# Edits to a minibinder against Catellatospora thioredoxin

The target was thioredoxin from Catellatospora.

Target sequence: MGTVEFTTDNFVEQTSGEGITFIDFWAEWCGPCKRFAPVYERAAESHPDITFGKVDTEAQQELAAMFNIQSIPTIMAIRDDVVVYSEPGAMPDAAFTDLIKKVREIDPERLKAAKTEHEDHAH

Starting binder sequence: MKVYIKMLYMNGNILLLILIEKDGETFIFGESEFDEEIRERIREVKNRVRSMSSYSDRKEELRKLRDFIEEKLSR

This is the structural model for those sequences.
Amino acid sequence: MGTVEFTTDNFVEQTSGEGITFIDFWAEWCGPCKRFAPVYERAAESHPDITFGKVDTEAQQELAAMFNIQSIPTIMAIRDDVVVYSEPGAMPDAAFTDLIKKVREIDPERLKAAKTEHEDHAH
Amino acid sequence: MKVYIKMLYMNGNILLLILIEKDGETFIFGESEFDEEIRERIREVKNRVRSMSSYSDRKEELRKLRDFIEEKLSR
Repeated sequence: MGTVEFTTDNFVEQTSGEGITFIDFWAEWCGPCKRFAPVYERAAESHPDITFGKVDTEAQQELAAMFNIQSIPTIMAIRDDVVVYSEPGAMPDAAFTDLIKKVREIDPERLKAAKTEHEDHAH
Repeated sequence: MKVYIKMLYMNGNILLLILIEKDGETFIFGESEFDEEIRERIREVKNRVRSMSSYSDRKEELRKLRDFIEEKLSR
């Protein structure tokens, strides 16, 4: 189905439920973002069971701020309400394909642990 | 006015995105932007959902939180 533009109006709806969602935080002035865009678009065509969203950080400044986005592009992966990847930097097709595979293969016990652990006294 | 809550687990913490729809626009708020009564309720809900293994139980807690915030902001 291709990529989906995320806004504050559709973010909750688009990320609700089970499954995998990727988010590409980008801006028009960002050269590396533009180089990554075709990689991201091809992945979206190859993985119709995954939601590939894009957040225009200029148009959606509040949404970007909630995730503390400090550089672009930033690629984020959410699986079953767990943010399992959040890193700045564009990547080539092979690296993004490998990332998608890794997100699909995450051990369910690690996802469960992420939901039940709390680190406010980590020390 | 309608309130929506998205909960995400990130870096060992719970991130709550609280969305408020008003006059056809939707705004996102972090928990620190609310008064003390709402912030305390948010903390209580976060603590409870961490001990819950059931998705439906967690969803019910978030619904109650949404209703509470909606009431406090709408009067």

All structures and changes in binding described here were computed, and none was measured.

## K6A, Y9I, I28L and R50N

With K6A, Y9I, I28L and R50N present, the binder's predicted hold on the target loosened greatly relative to the starting design. Originally, binder Lys6 formed a salt bridge with target Asp81, and binder Tyr9 paired its backbone with target Asp81 and Val83, as neighbouring strands do. The mutant could not be placed reliably, so no single edit could be blamed, although alanine cannot supply that salt bridge.

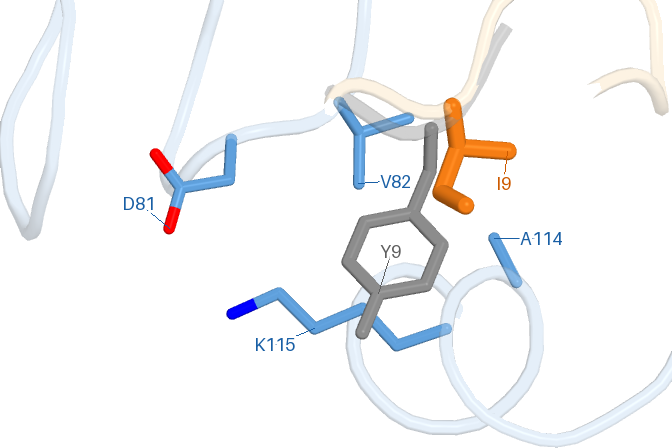
Y9I beside target Asp81, Val82 and Lys115, with the old side chain in gray, the new one in orange and target residues in blue. Dashes in these pictures mark polar contacts in a single prediction; a bond that most other predictions lack is treated as absent in the text.

## L8W and L19Y

As a result of L8W and L19Y, predicted affinity fell sharply. Binder Leu8 had nestled among target Phe67, Ile78, Asp81 and Val83, while binder Leu19 rested on target Val12. No dependable complex emerged. Tryptophan may have been too bulky for the largely hydrophobic site around position 8, but its effect was not separated from the tyrosine's.

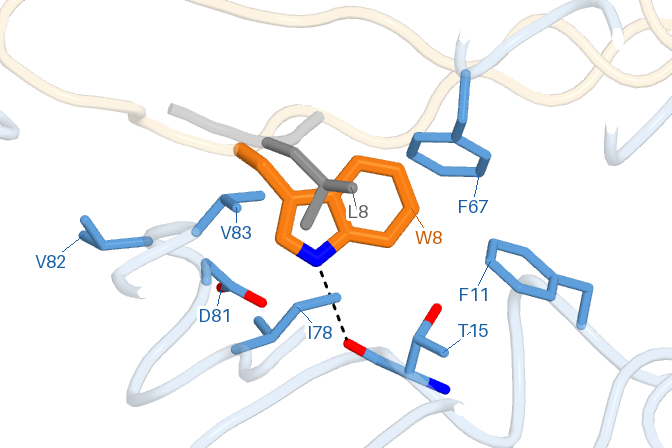
L8W among target Phe67, Ile78, Asp81 and Val83.

## M10W, I28S, F29L and R50S

The M10W, I28S, F29L and R50S mutant came out about even with the starting design in computed affinity and was not kept. Binder Trp10 reached beyond target Val83 to Phe67, Met76 and Ser86. Binder Ser28 traded packing against target Thr8 and Leu63 for hydrogen bonding to Glu62. The binder's Leu29 and Ser50 made no lasting contact, whereas its Arg50 had bonded to the backbone of target Glu117. Gains and losses may have cancelled.

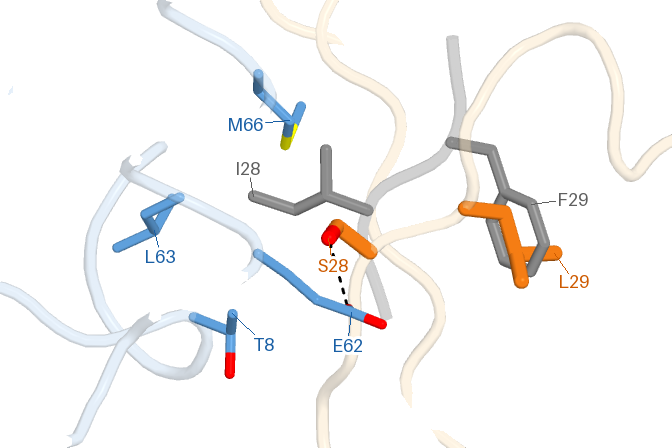
I28S and F29L near target Thr8, Glu62, Leu63 and Met66.

## L8I and L17N

When L8I and L17N were present, the modelled hold weakened greatly. Binder Leu17 had lain against target Phe11, Met66 and Phe67, the last of which also met binder Leu8. The mutant's position was uncertain. A polar asparagine probably suited this oily patch poorly, though isoleucine's different branching could also have disturbed the fit.

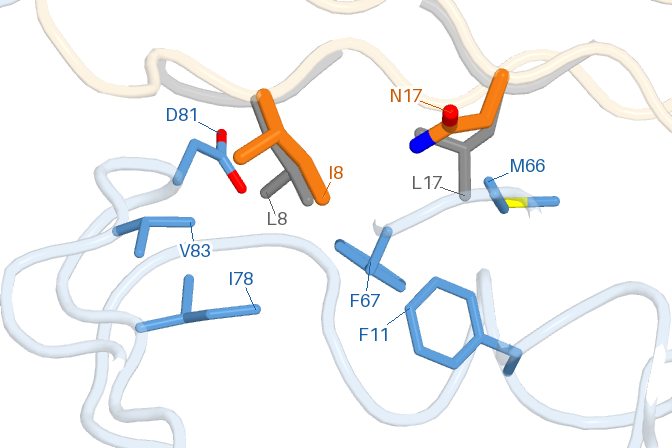
L8I and L17N beside target Phe11, Met66, Phe67 and Ile78.

## F27R and S51K

Following F27R and S51K, predicted affinity increased, and this mutant became the best design so far. Neither binder position touched the target consistently before or after the edits, so the contacts did not explain the gain. Both edits were carried forward.

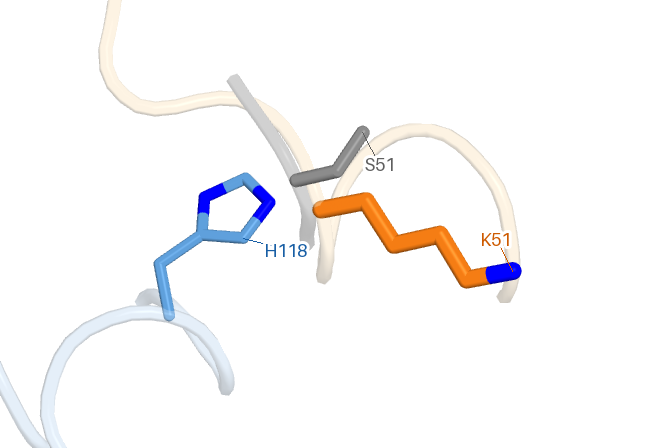
S51K shown with target His118.

## K6F, T26Y, I28L and M52S

Set against the best design so far, the K6F, T26Y, I28L and M52S mutant came out far behind in expected affinity. Binder Thr26 and Met52 had only grazed the target, while binder Ile28 had contacted target Thr8, Glu62, Leu63 and Met66. Phenylalanine could not reproduce the salt bridge from binder Lys6 to target Asp81, but without a credible pose the cause remained open.

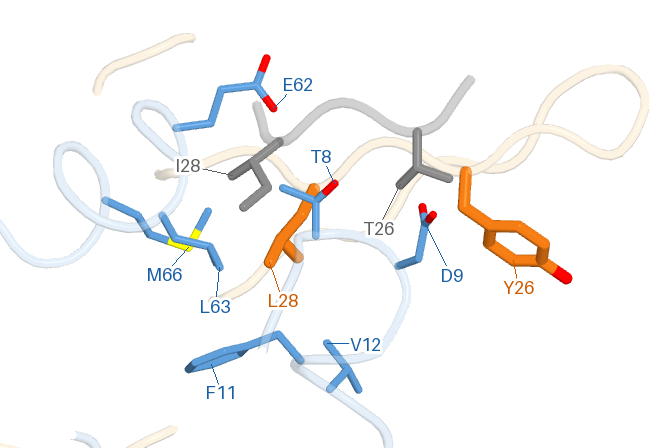
I28L and T26Y near target Thr8, Asp9, Leu63 and Met66.

## L16Y, L19I, T26K and R50M

With L16Y, L19I, T26K and R50M in place, the predicted hold loosened. Binder Leu16 and Thr26 had been peripheral, whereas binder Leu19 met target Thr8 and Val12, and binder Arg50 hydrogen-bonded to the target backbone at Ala114 and Glu117. The edits at 19 and 50 were thus the likelier causes, though the mutant's placement was unresolved.

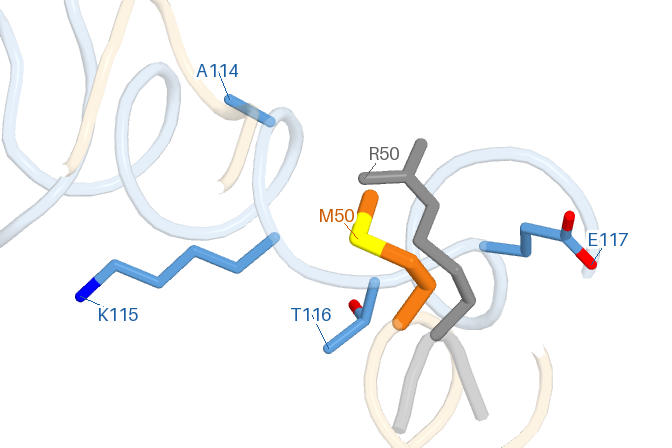
R50M beside target Ala114 to Glu117, with the mutant laid onto the earlier design's pose.

## Y4W and R50Y

Together, Y4W and R50Y lowered computed affinity steeply. Binder Tyr4 had only brushed target Val12, while binder Arg50 had engaged target Ala114 and Glu117. Tyrosine lacks arginine's flexible reach toward backbone carbonyls, which may have mattered, but there was no reliable complex in which to check this.

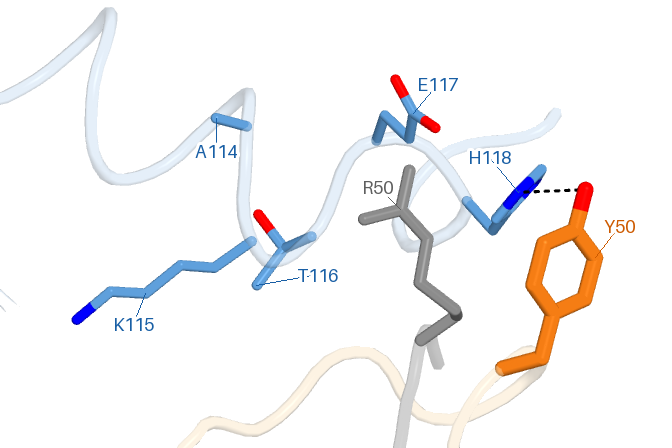
R50Y alongside target Ala114 to His118.

## I28M and K51Y

The I28M and K51Y mutant trailed the best design so far in predicted affinity. Binder Met28 kept contact with target Thr8, Leu63 and Met66 but lost Glu62, while binder Lys6 picked up target Val12. Position 51 still made no steady contact. Either the altered packing or the removal of a positive charge could have been responsible.

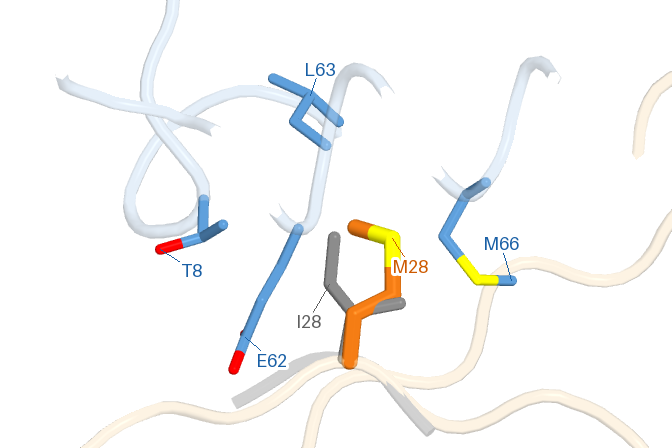
I28M among target Thr8, Glu62, Leu63 and Met66.

## K6M

With K6M alone, the modelled hold slackened. Binder Lys6 had packed against target Thr15, hydrogen-bonded to its backbone and paired with target Asp81; the mutant had no well-defined pose. Methionine is similarly long but uncharged, so the lysine's charged tip probably mattered. This agreed with the losses in the mutants containing K6A and K6F.

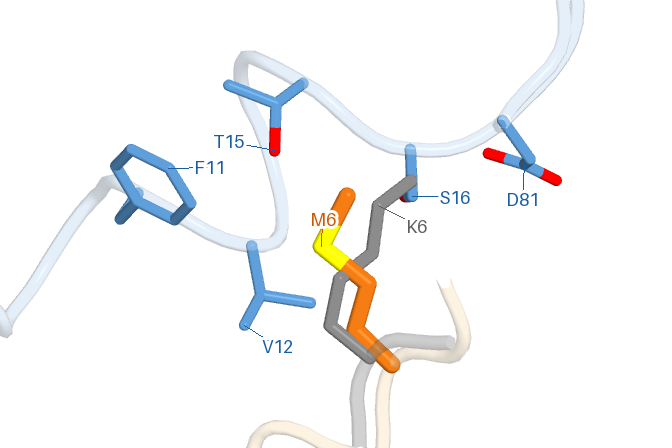
K6M beside target Thr15 and Asp81.

## L15Q and R50F

As a result of L15Q and R50F, expected affinity decreased. Binder Leu15 had covered target Phe67, whereas the polar glutamine merely skimmed target Met66. Binder Phe50 leaned on target Thr116 and His118 without arginine's hydrogen bonds. Other contacts shifted too, with binder Met10 gaining target Phe67 and binder Leu8 losing target Val83, so the cost could not be assigned to one edit.

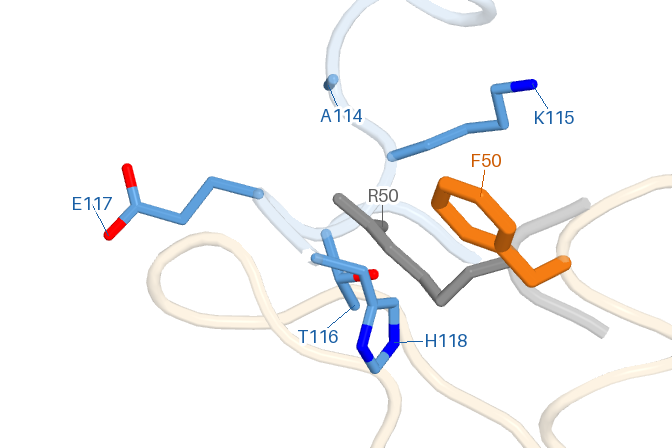
R50F near target Thr116, Glu117 and His118.

## Y9D, L17M, R50Q and Y55N

The Y9D, L17M, R50Q and Y55N mutant fell far behind the best design so far in computed affinity. Besides pairing through its backbone, binder Tyr9 had packed against target Asp81, Val82 and Lys115. Aspartate removed the ring and may have been repelled by target Asp81. The accompanying edits and the lack of a trustworthy pose left this explanation tentative.

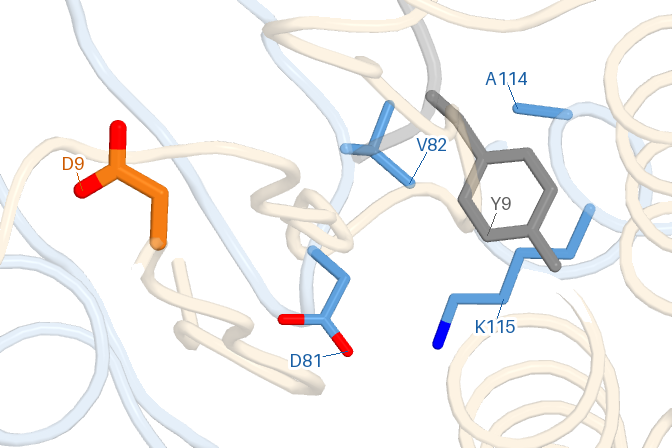
Y9D near target Asp81, Val82 and Lys115, with the mutant superimposed on the earlier design's pose.

## I28T

Once I28T was introduced, the predicted hold loosened. Binder Thr28 hydrogen-bonded to the backbone of target Glu62 and still met Met66, but gave up isoleucine's packing against target Thr8 and Leu63. The new bond apparently did not repay the lost nonpolar contact. Serine had made a similar trade without a net cost, perhaps because accompanying edits such as M10W compensated.

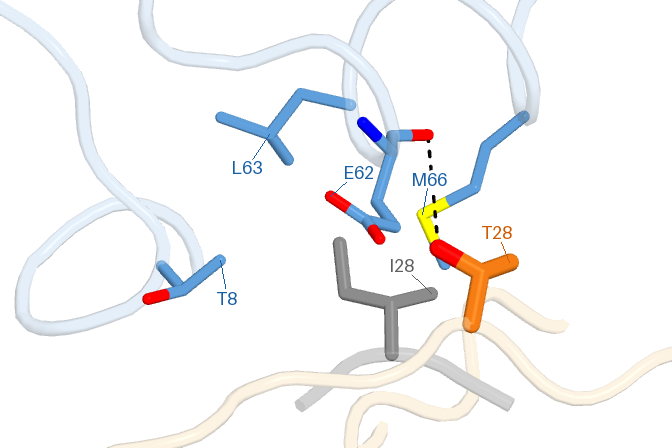
I28T beside target Thr8, Glu62, Leu63 and Met66.

## L19F

As a result of L19F, predicted affinity rose greatly. Binder Leu19 had reached only target Thr8 and Val12, while phenylalanine retained both and added target Phe11 and Leu63. The larger ring appeared to fill hydrophobic space that leucine had left open. The edit was carried forward with F27R and S51K.

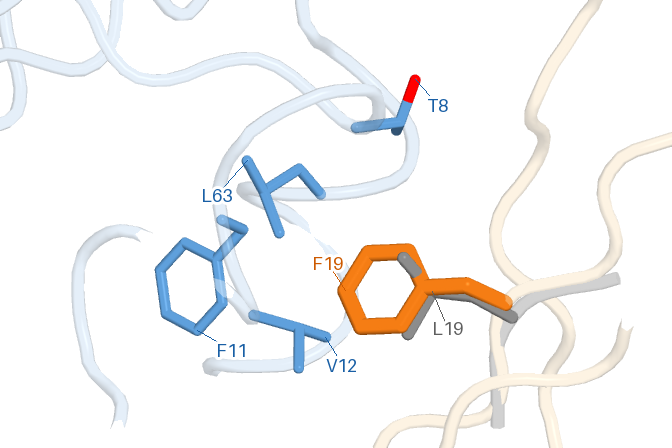
L19F among target Thr8, Phe11, Val12 and Leu63.

## R50I

The R50I mutant came out behind the best design so far in modelled affinity. Binder Arg50 had hydrogen-bonded to the target backbone at Ala114 and Glu117, and isoleucine kept no stable contact. This single edit suggested that those bonds helped, although the even result of the mutant containing R50S implied that their loss could be offset.

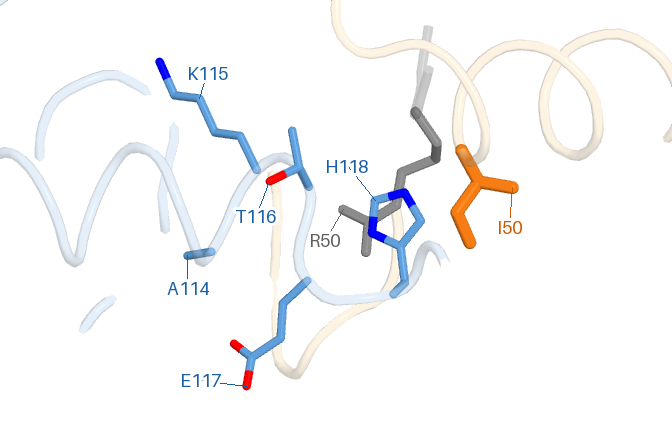
R50I alongside target Ala114 to His118.

## Y4K, M10V, L17M and I28L

With Y4K, M10V, L17M and I28L present, the predicted hold tightened, and all four edits were kept. Where tyrosine had scarcely reached the target, binder Lys4 packed against target Val12 and formed a salt bridge with Glu13. Binder Val10 and Met17 preserved their predecessors' contacts. Binder Leu28 lost target Thr8 but bonded through its backbone to target Glu62, and binder Leu15 gained target Met66. The salt bridge was a plausible contributor, but no edit was tested alone.

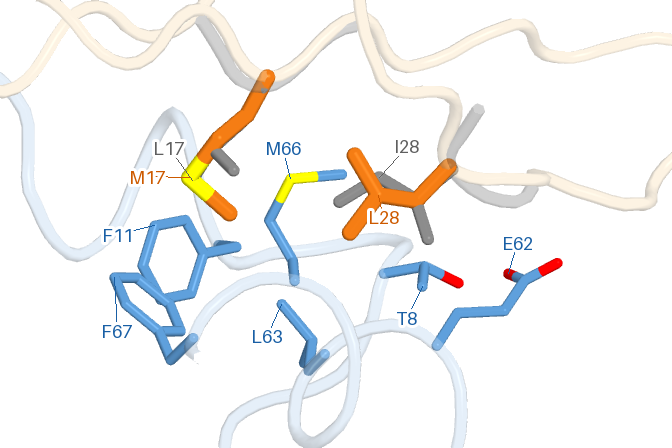
I28L and L17M near target Phe11, Glu62, Leu63, Met66 and Phe67.

## F19Q

After F19Q, computed affinity dropped sharply. Binder Gln19 retained only target Val12, losing the ring's contacts with target Thr8, Phe11 and Leu63. The backbone bond from binder Thr26 to target Thr8 also disappeared. Together with L19F, this suggested that the site rewarded a large nonpolar ring.

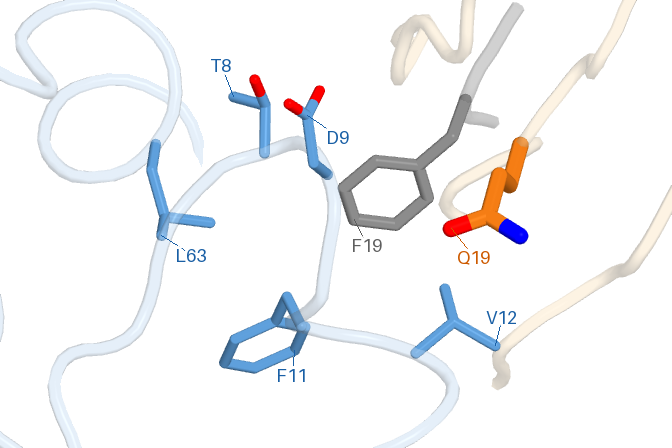
F19Q among target Thr8, Phe11, Val12 and Leu63.

## K6R, M17I, R27K and M52H

The K6R, M17I, R27K and M52H mutant fell short of the best design so far in predicted affinity. Binder Arg6 preserved the salt bridge to target Asp81, but binder Ile17 no longer reached target Phe11. Binder Arg27 had by then acquired a salt bridge to target Glu62, which lysine did not maintain, and position 52 lost a faint contact with target Thr116. The losses at 17 and 27 seemed the likeliest causes.

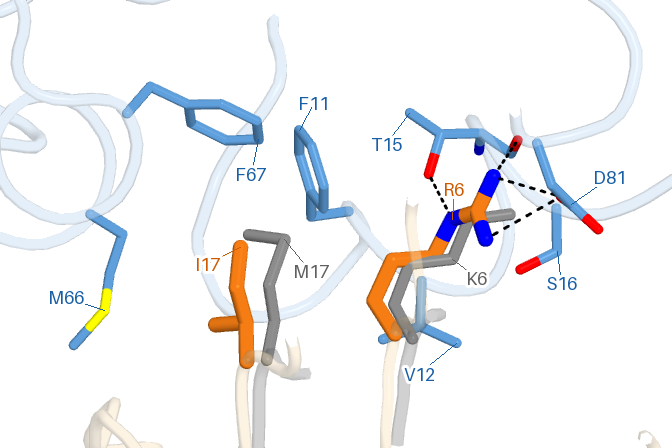
K6R and M17I beside target Phe11, Thr15, Met66, Phe67 and Asp81.

## L16Y and R50W

With L16Y and R50W in place, the modelled hold became much weaker. Binder position 16 grazed target Met66 both before and after. Binder Trp50 hardly touched target Thr116 and Glu117, and lacked arginine's hydrogen bonds to the target backbone at Ala114 and Lys115. That loss probably contributed, though an effect of L16Y could not be excluded.

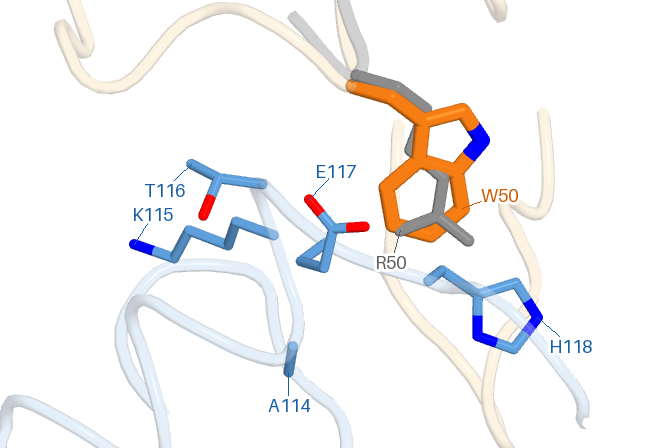
R50W alongside target Ala114 to His118.

## Y4K, M10V, L17M, L19F, F27R, I28L and S51K combined

The best design overall carried these seven edits, and its predicted binding was far stronger than the starting design's, with a confidently modelled interface.

Final binder sequence: MKVKIKMLYVNGNILLMIFIEKDGETRLFGESEFDEEIRERIREVKNRVRKMSSYSDRKEELRKLRDFIEEKLSR

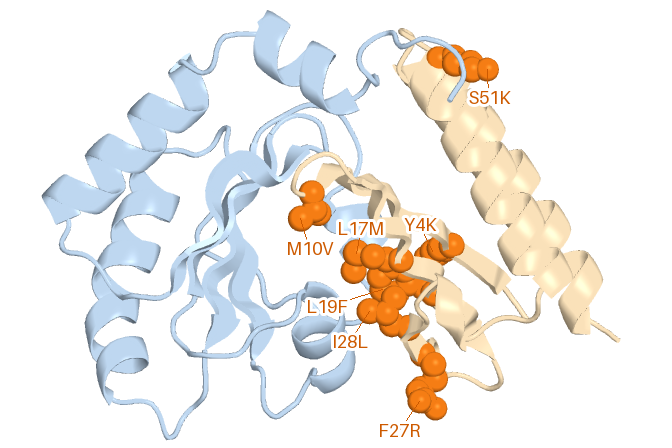
The whole final complex, with the target in pale blue, the binder in pale orange and side chains that differ from the start as orange spheres.

The predictions favored binder strands that laid nonpolar side chains over target Phe11, Leu63, Met66, Phe67, Ile78 and Val83. Phenylalanine at binder position 19 had the clearest support. Around it sat leucine at 8 and 15, leucine or methionine at 17, isoleucine or leucine at 28, and methionine or valine at 10, although these preferences came mostly from combined edits. Binder Tyr9 provided backbone pairing with target Asp81 and Val83.

At the rim, the predictions favored positive binder residues. Single edits supported Lys6, facing target Asp81, and Arg50, facing the target backbone around Ala114. Lys4 opposite target Glu13 and Arg27 opposite target Glu62 had less direct support. The changes to avoid were removing the charge at 6 or 50 and placing glutamine at 19 or threonine at 28. Combined edits also argued, less firmly, against a bulky residue at 8, an acidic one at 9 and polar ones at 15 or 17.